Designing a minibinder against a bacterial DUF433 domain-containing protein

The site on this bacterial DUF433 domain-containing protein mixes several kinds of chemistry. Acidic side chains lie close to aromatic and aliphatic ones, and nearby loops expose backbone groups that can form hydrogen bonds. A binder has to cover the nonpolar surface while giving the polar groups partners to replace the water they lose.

Target sequence: MASTALNLPSQLKQEAEEWANRQGISLDQFIVWAVAEKVGGLKQAIDDPRFPHVTYRRGAAGWPEPVLRGTGIRVQTIVVAHQIWRMDPSEIAADYDLTAEQVTNALAFYEAHRGEIEASLADEQTSEPVNHAI

The starting design is a helical minibinder of 78 residues: MSERERRRLIRRAAARLARGEPEEVIREAIREAARAYRDFSREEVREELLENLMMFDPDDKREFMEAFLEIWEEVVSQ

The two are predicted to dock like this:
């Protein structure tokens, strides 16, 4: 990716540096998080009424992600269990302490929103360095 | 206990954390799962956690793995 130069007014840059230092992060990190927060707010996902058990919640990166309502469990977790682990909906429900209706709703959501979910799965595989921090 | 049963214990405990259940409930579910892994090495336990928490929210995954390994250390030291 080509680098991008930011032409911040000097007073704004100074104030951003001061706030970033108070939080113990770099100016670059502060800018990334501020942009992510603004973009996330602009992209606020609206629930699909066809799938009442699915809603959007902000994940660790601040982006809205589809989850089963009331559970914090992401639709992509259910999709991976079904497709990779070859579990049927009743097995998934038992293993994650969910209802069969919740699981079926998540899988139907996936079929209607395949592009969104598959893009999220691809991003997660390439950006999971947190697995090595523990 | 079978491999499938041990992995189910991990997933159920992780689901409790993702739902935001009380800490005491989450930790007891983790302890049950950790007992099932008593005879595994730390590296093997870490590998199982990474596999079974695939596609969980990264913050939840980090929190769960930290708590699991802490409790597992207590279990194996008893």
């Amino acid at each position: 990716m080509a680098s991008t130069a930011l032409n911040l007014p000097s007073q704004l840059k100074q104030e951003a540096e001061e706030w970033a230092n108070r939080q113990g992060i770099s100016l670059d990190q502060f800018i990334v998080w501020a942009v992510a927060e603004k973009v996330g707010g602009l992209k606020q996902a609206i629930d699909d009424p066809r799938f009442p058990h699915v809603t959007y919640r902000r994940g660790a990166a601040g982006w809205p992600e589809p989850v089963l309502r009331g559970t914090g469990i992401r639709v992509q977790t259910i999709v991976v269990a079904h497709q990779i682990w070859r579990m049927d909906p009743s097995e998934i429900a038992a293993d994650y302490d969910l209802t069969a209706e919740q699981v079926t709703n998540a899988l139907a959501f996936y079929e209607a929103h395949r592009g969104e979910i598959e893009a999220s799965l691809a991003d997660e595989q390439t950006s999971e360095p947190v697995n090595h921090a523990i | 206990m079978s491999e499938r049963e041990r992995r189910r214990l991990i997933r159920r405990a992780a689901a409790r954390l993702a739902r935001g259940e009380p800490e005491e409930v989450i930790r007891e579910a983790i302890r049950e799962a950790a007992r099932a892994y008593r005879d595994f090495s730390r590296e093997e336990v870490r590998e199982e956690l990474l596999e079974n928490l695939m596609m969980f929210d990264p913050d939840d995954k980090r929190e769960f793995m930290e708590a699991f390994l802490e409790i597992w250390e207590e279990v194996v030291s008893q």

In the starting complex, the binder's first helix presents R4, R8, R11 and R19 to the target's E91, D95 and D97. A binder loop containing M55, F56 and D57 lies against target A60, R74 and T77, while the third and fourth helices reach the target's C-terminal region. All structures and effects on binding described here are computed, not measured. Each substitution is made in the binder and judged against the working design, meaning the best one so far.

1. K61R, in the fourth helix, makes predicted affinity fall sharply. K61 forms a salt bridge with target E128, whereas the arginine variant cannot be placed on the target with any confidence. Arginine keeps the charge but is longer and ends in a broad, flat group, so shape may matter here, although there are no reliable new contacts to explain the loss. K61 stays.

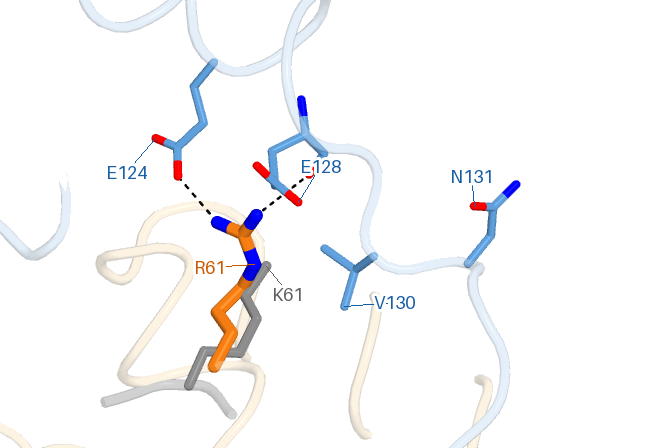
K61R near target E124, E128, V130 and N131, with the old side chain in gray, the new one in orange and target residues in blue. Here and below, any dashes link polar atoms that lie close in one sampled model; the description keeps to bonds found in a majority of the models.

2. R46Y, in the third helix, is predicted to be harmless but brings no gain. The arginine hydrogen-bonds to the backbone of target N131 and I134, and the tyrosine finds no lasting partner. These bonds to the end of the target chain therefore seem to contribute little. The substitution is not carried forward.

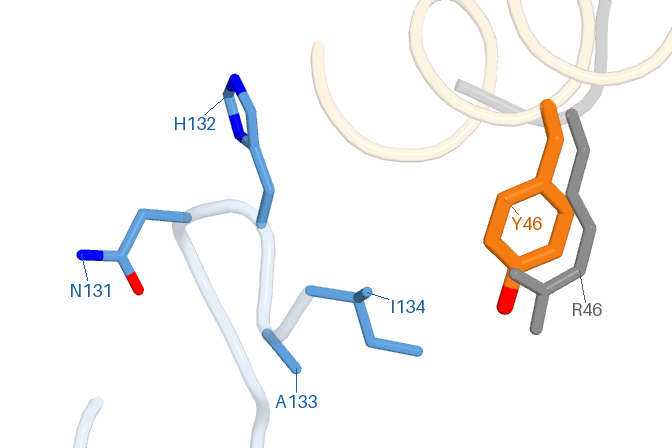
R46Y beside target N131, H132, A133 and I134.

3. With G20R, in the loop after the first helix, predicted affinity rises. Neither glycine nor arginine makes a stable contact with the target, but nearby binder A18 now rests against target G72. The substitution may adjust the end of the helix, or its positive charge may suit the acidic surface from a distance. Either effect would be indirect, and the contacts do not settle the cause. This becomes the working design.

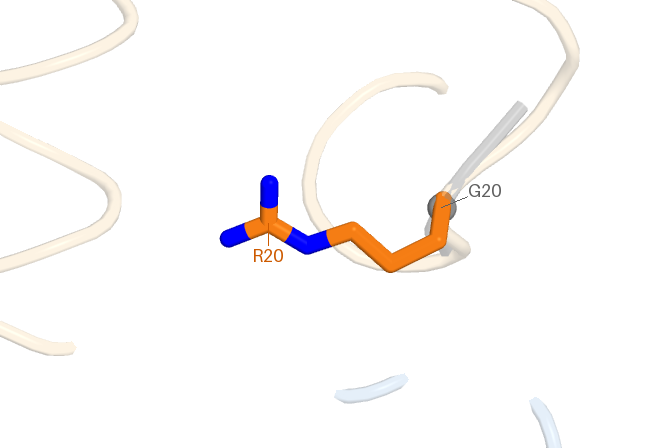
G20R, with no target residue near enough to be drawn.

4. R19E, at the end of the first helix, is predicted to be very harmful. R19 lies against target T71 and shares a main-chain hydrogen bond with it. It also bonds to the backbone of target Y96 and D97 and pairs with the D97 carboxylate. The glutamate variant yields no reliable bound structure. A likely reason is that the charge reversal removes the side chain's hydrogen-bond donors and puts an acid next to an acid. R19 is retained.

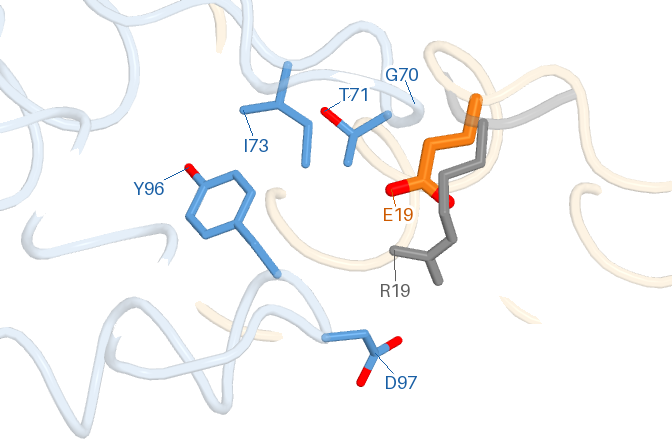
R19E among target G70, T71, I73, Y96 and D97.

5. M55I, in the loop between the third and fourth helices, sends predicted affinity steeply down. Methionine touches target Q76, V80, L121 and E124, while its backbone hydrogen-bonds to target R74 and T77. Isoleucine keeps those bonds, but trades L121 and E124 for packing against T77. Farther away, binder A18 leaves target G72, and binder R19 loses its bond to the backbone of target D97. Isoleucine branches right next to the main chain, which may crowd the loop and shift the whole binder. The design is set aside.

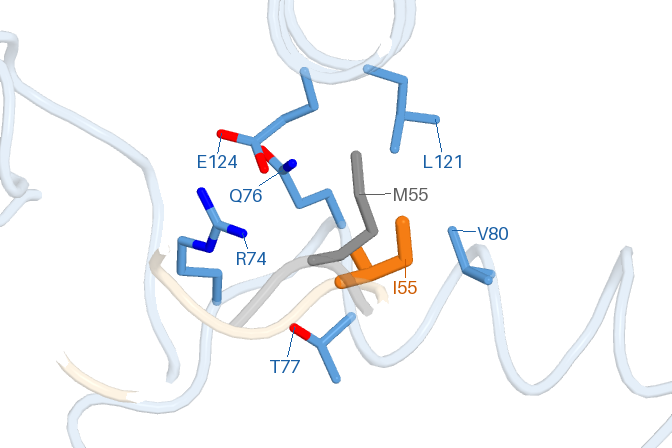
M55I with target R74, Q76, T77, V80, L121 and E124.

6. With R4Y, near the start of the first helix, predicted affinity falls. In the working design R4 only grazes target E91, and the tyrosine makes similarly slight contact with target D95. So small a change in contacts hardly explains the result, but attraction between opposite charges does not require close packing, and the loss of a positive charge near these acids may be responsible. R4 stays.

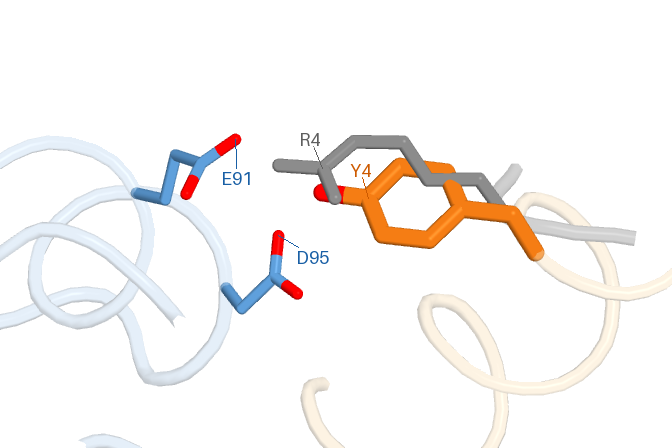
R4Y near target E91 and D95.

7. M55G is predicted to be helpful. Glycine gives up the methionine's packing against target Q76, V80, L121 and E124, yet preserves the backbone hydrogen bonds to target R74 and T77. This suggests that the main chain is the useful part of position 55, and that the loop settles more easily without a large side chain to accommodate. The working design now carries G20R and M55G.

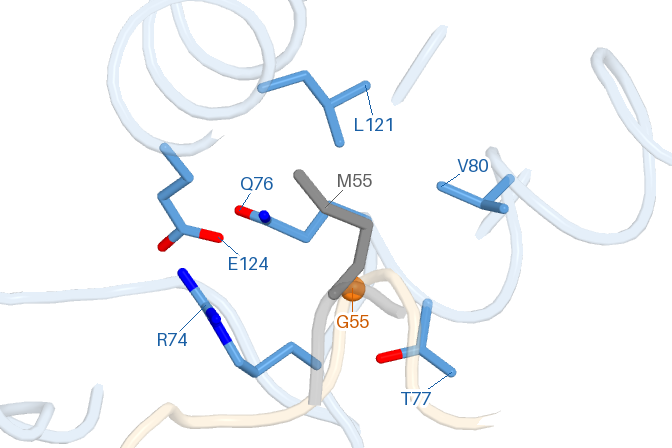
M55G with target R74, Q76, T77, V80, L121 and E124.

8. D57H, in the same loop, causes a large fall in predicted affinity. Histidine keeps the hydrogen bond to the backbone of target A60 and adds packing against target G59 and A60, but binder D59 loses its hold on A60. Contacts around target W85 also rearrange: binder R7, E51 and N52 now lie against it, while the R11 packing and the E51 hydrogen bond disappear. The ring may displace the loop, and the lost negative charge may have suited nearby target R74. D57 is retained.

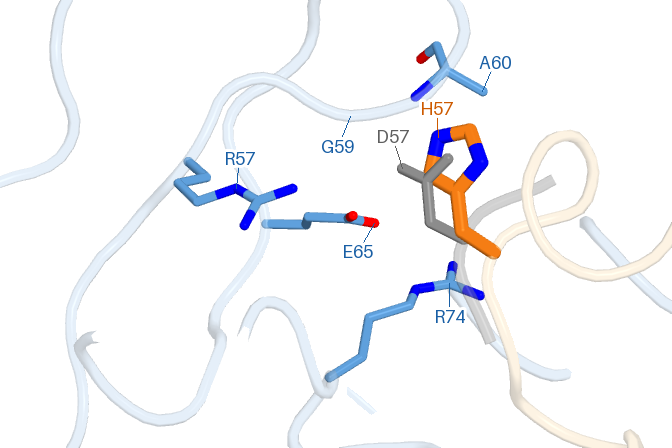
D57H beside target R57, G59, A60, E65 and R74.

9. R62Y, in the fourth helix, leaves predicted affinity about level. The arginine has no persistent contact with the target, whereas the tyrosine rests against target I134. That residue ends the chain and may be too mobile for packing against it to be worth much. The working design is unchanged.

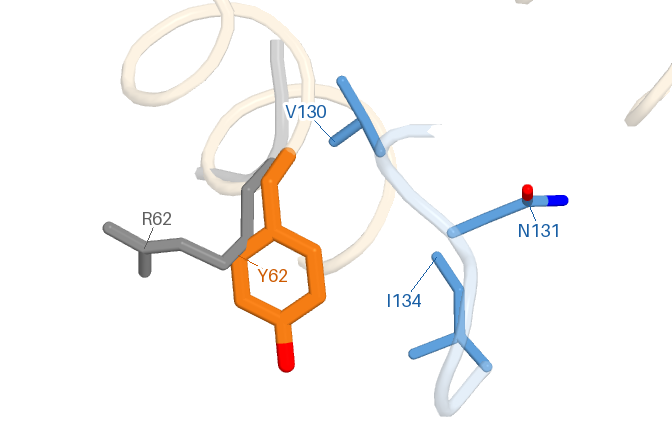
R62Y near target V130, N131 and I134.

10. G55A is predicted to be neutral. The backbone bonds to target R74 and T77 persist, and the new methyl group touches target Q76 and V80, while binder E51 loses its hydrogen bond to target W85. There appears to be room for a small, unbranched side chain, though the added packing brings no net benefit. Glycine stays at position 55.

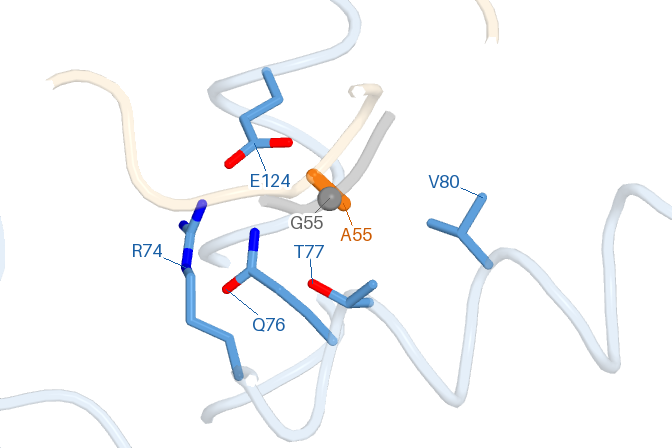
G55A with target R74, Q76, T77, V80 and E124.

11. After R42K, in the third helix, predicted affinity is essentially unchanged. R42 just brushes target I134, and the lysine makes no regular contact. The charge is conserved and the lost contact is marginal, which fits a position at the edge of the interface. The substitution is not adopted.

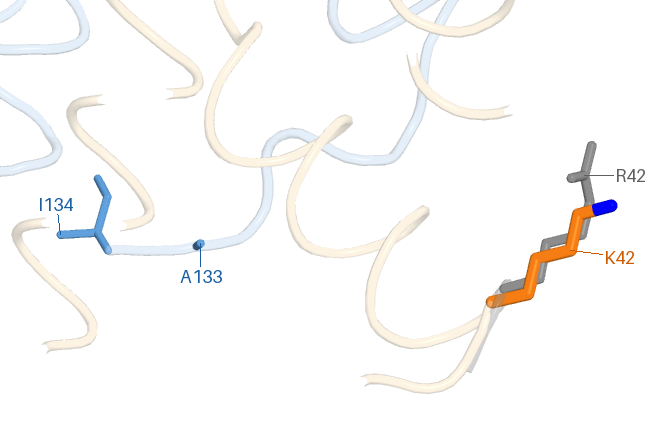
R42K near target A133 and I134.

12. R11L, in the middle of the first helix, is predicted to be harmful. R11 lies against target W85, D95 and Y96 and forms a salt bridge with D95; leucine keeps only the packing with Y96. Binder R12 switches from the backbone of target A94 to a salt bridge with D95, and binder R7 and E51 pack against W85, with E51 losing its hydrogen bond there. These adjustments apparently cannot replace a side chain that serves an acid and its aromatic neighbours at once. R11 stays.

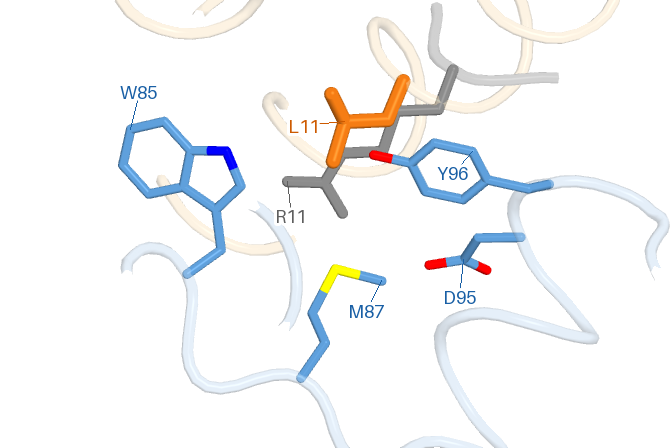
R11L among target W85, M87, D95 and Y96.

13. With R11Y, predicted affinity falls a long way. Tyrosine packs against target M87, D95 and Y96, but lacks the arginine's salt bridge to D95 and its contact with target W85. Binder E51 again loses its hydrogen bond to W85. Taken with the leucine result, this suggests that filling the space is not enough without a positive charge, and the rigid ring may be harder to fit as well. The working design keeps R11.

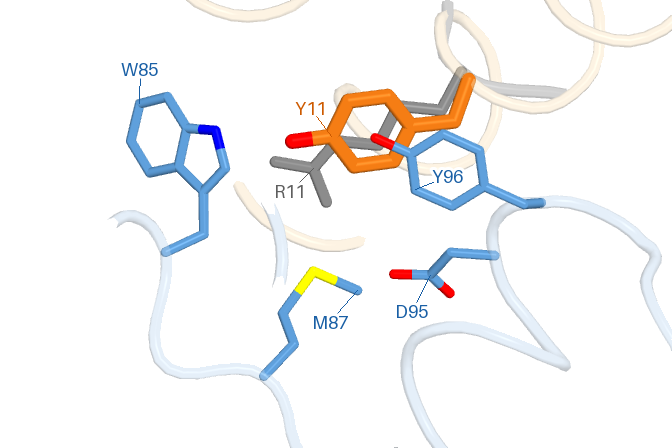
R11Y among target W85, M87, D95 and Y96.

14. R46K makes no appreciable difference to predicted affinity. In the current working design, R46 has only glancing contact with target V130 and H132, and lysine does not engage the target consistently. Since tyrosine is also tolerated here, the position seems to depend little on either charge or shape. R46 is left in place.

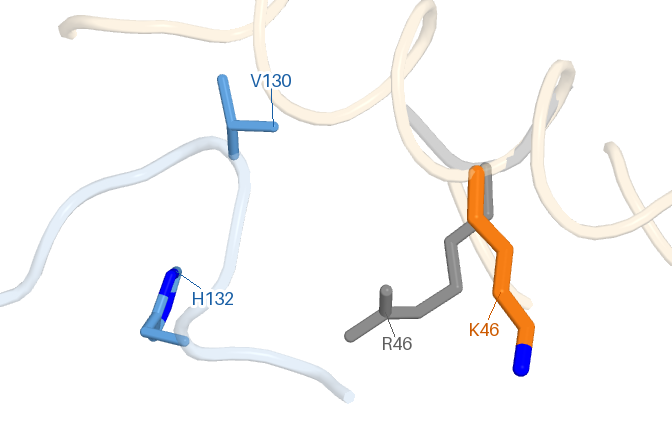
R46K near target V130 and H132.

15. R35E, in the second helix, is predicted to be harmless, with no benefit either. Neither side chain has a steady partner on the target. The same charge reversal is very damaging to the prediction at position 19, so the location of a positive charge seems to matter more than the binder's net charge. The design is not taken forward.

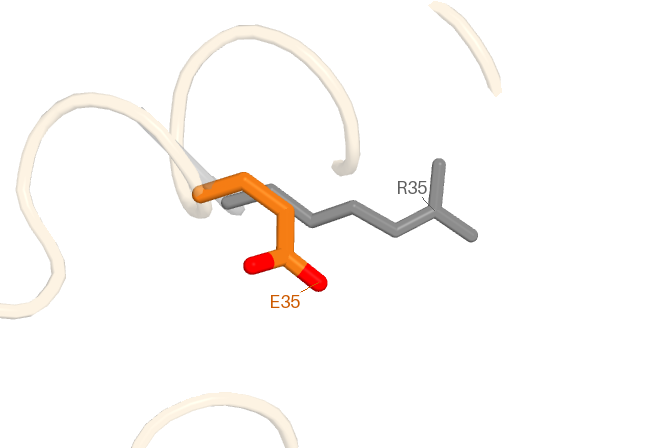
R35E, with no target residue within drawing range.

16. D57A lowers predicted affinity. The hydrogen bond to the backbone of target A60 disappears, and alanine merely skims target R74. Binder P58 and D59 both come away from A60, and binder E51 no longer bonds to target W85. With a smaller and a larger replacement both disfavored, aspartate appears to offer the size and polarity that hold the start of the fourth helix against the target. D57 stays.

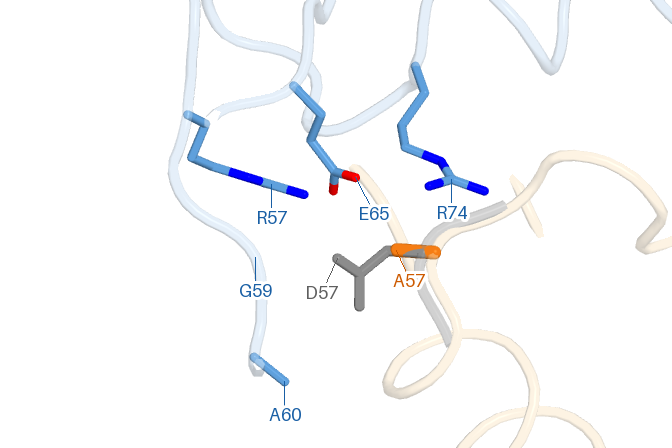
D57A beside target R57, G59, A60, E65 and R74.

17. With F56S, at the neighbouring loop position, predicted affinity holds roughly steady. Phenylalanine lies against target T77 and Y96, and its backbone bonds to target R74 and T77. Serine keeps only the bond to R74. Elsewhere, binder G55 gains a backbone hydrogen bond to target Q76 and binder R11 reaches target M87, while binder R19 loses its salt bridge to target D97. The new contacts may offset the losses, or the ring may contribute less than its packing suggests. The working design keeps F56.

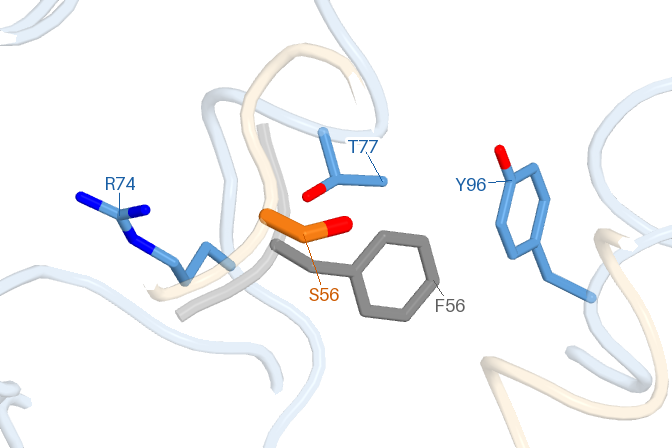
F56S with target R74, T77 and Y96.

18. R4L is predicted to be harmful. In the current working design, R4 forms salt bridges with target E91 and D95. Leucine makes no lasting contact, and the hydrogen bond from binder E51 to target W85 is lost too. As with tyrosine, the likely cost is the removal of a long, positively charged side chain from beside the acidic patch. R4 is retained.

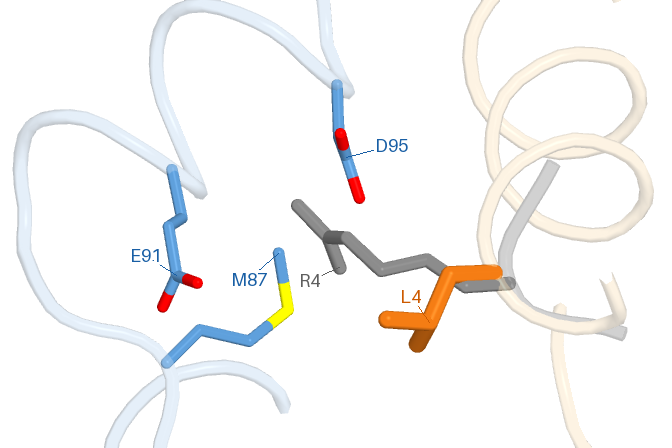
R4L near target M87, E91 and D95.

19. R62E leaves predicted affinity much as it is. Neither arginine nor glutamate maintains a contact with the target. Basic, acidic and aromatic residues all perform similarly at this position, which suggests that it lies outside the important part of the interface. The working design stays the same.

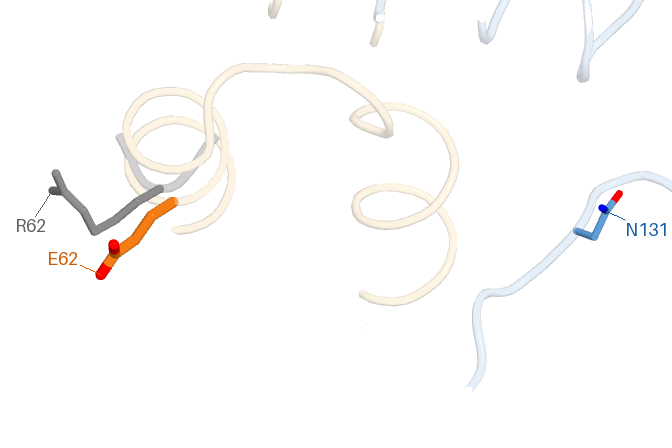
R62E near target N131.

The best design overall comes from design 7 and combines G20R with M55G. Its predicted affinity is far above that of the starting design, and its interface is modelled with confidence.

Final sequence: MSERERRRLIRRAAARLARREPEEVIREAIREAARAYRDFSREEVREELLENLMGFDPDDKREFMEAFLEIWEEVVSQ

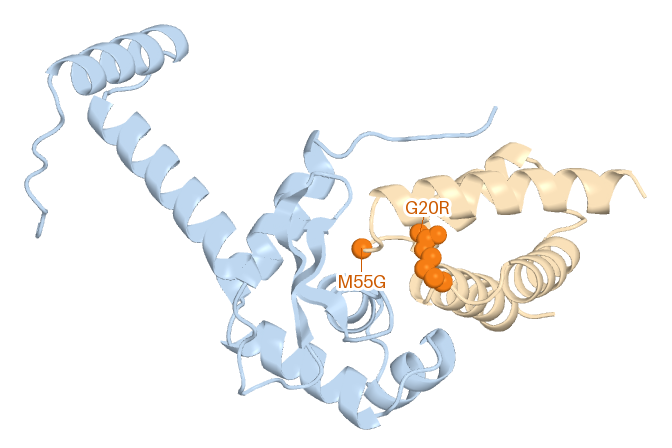
The whole final complex, with the target in pale blue, the binder in pale orange and the side chains that differ from the start as orange spheres.

The predictions favor a binder that meets the target's acidic patch with arginines along its first helix. Binder R4 pairs with target E91 and D95, binder R11 pairs with D95 while lying against target W85 and Y96, and binder R19 engages target D97 and the surrounding backbone. Every neutral or acidic replacement tried at these positions lowers predicted affinity. Binder R8, R12 and A15 add to this face, and binder E51 and M54 meet target W85 and V80 respectively, though none of these is tested by substitution. Arginine is also preferred to glycine at binder position 20, apparently for an indirect reason.

In the loop before the fourth helix, the predictions favor main-chain hydrogen bonds to target R74 and T77 over side-chain bulk. Binder position 55 does best with glycine or alanine, less well with methionine and much worse with isoleucine, while position 56 accepts serine as well as phenylalanine. Binder position 57 favors aspartate, bonded to the backbone of target A60, over either histidine or alanine.

The substitutions tried at binder positions 35, 42, 46 and 62 make little predicted difference, but lysine is strongly preferred to arginine at position 61 in the starting design, for reasons that remain unclear. The main things the predictions argue against are removing positive charge opposite the target's acids, placing a β-branched side chain at binder position 55, and replacing binder D57.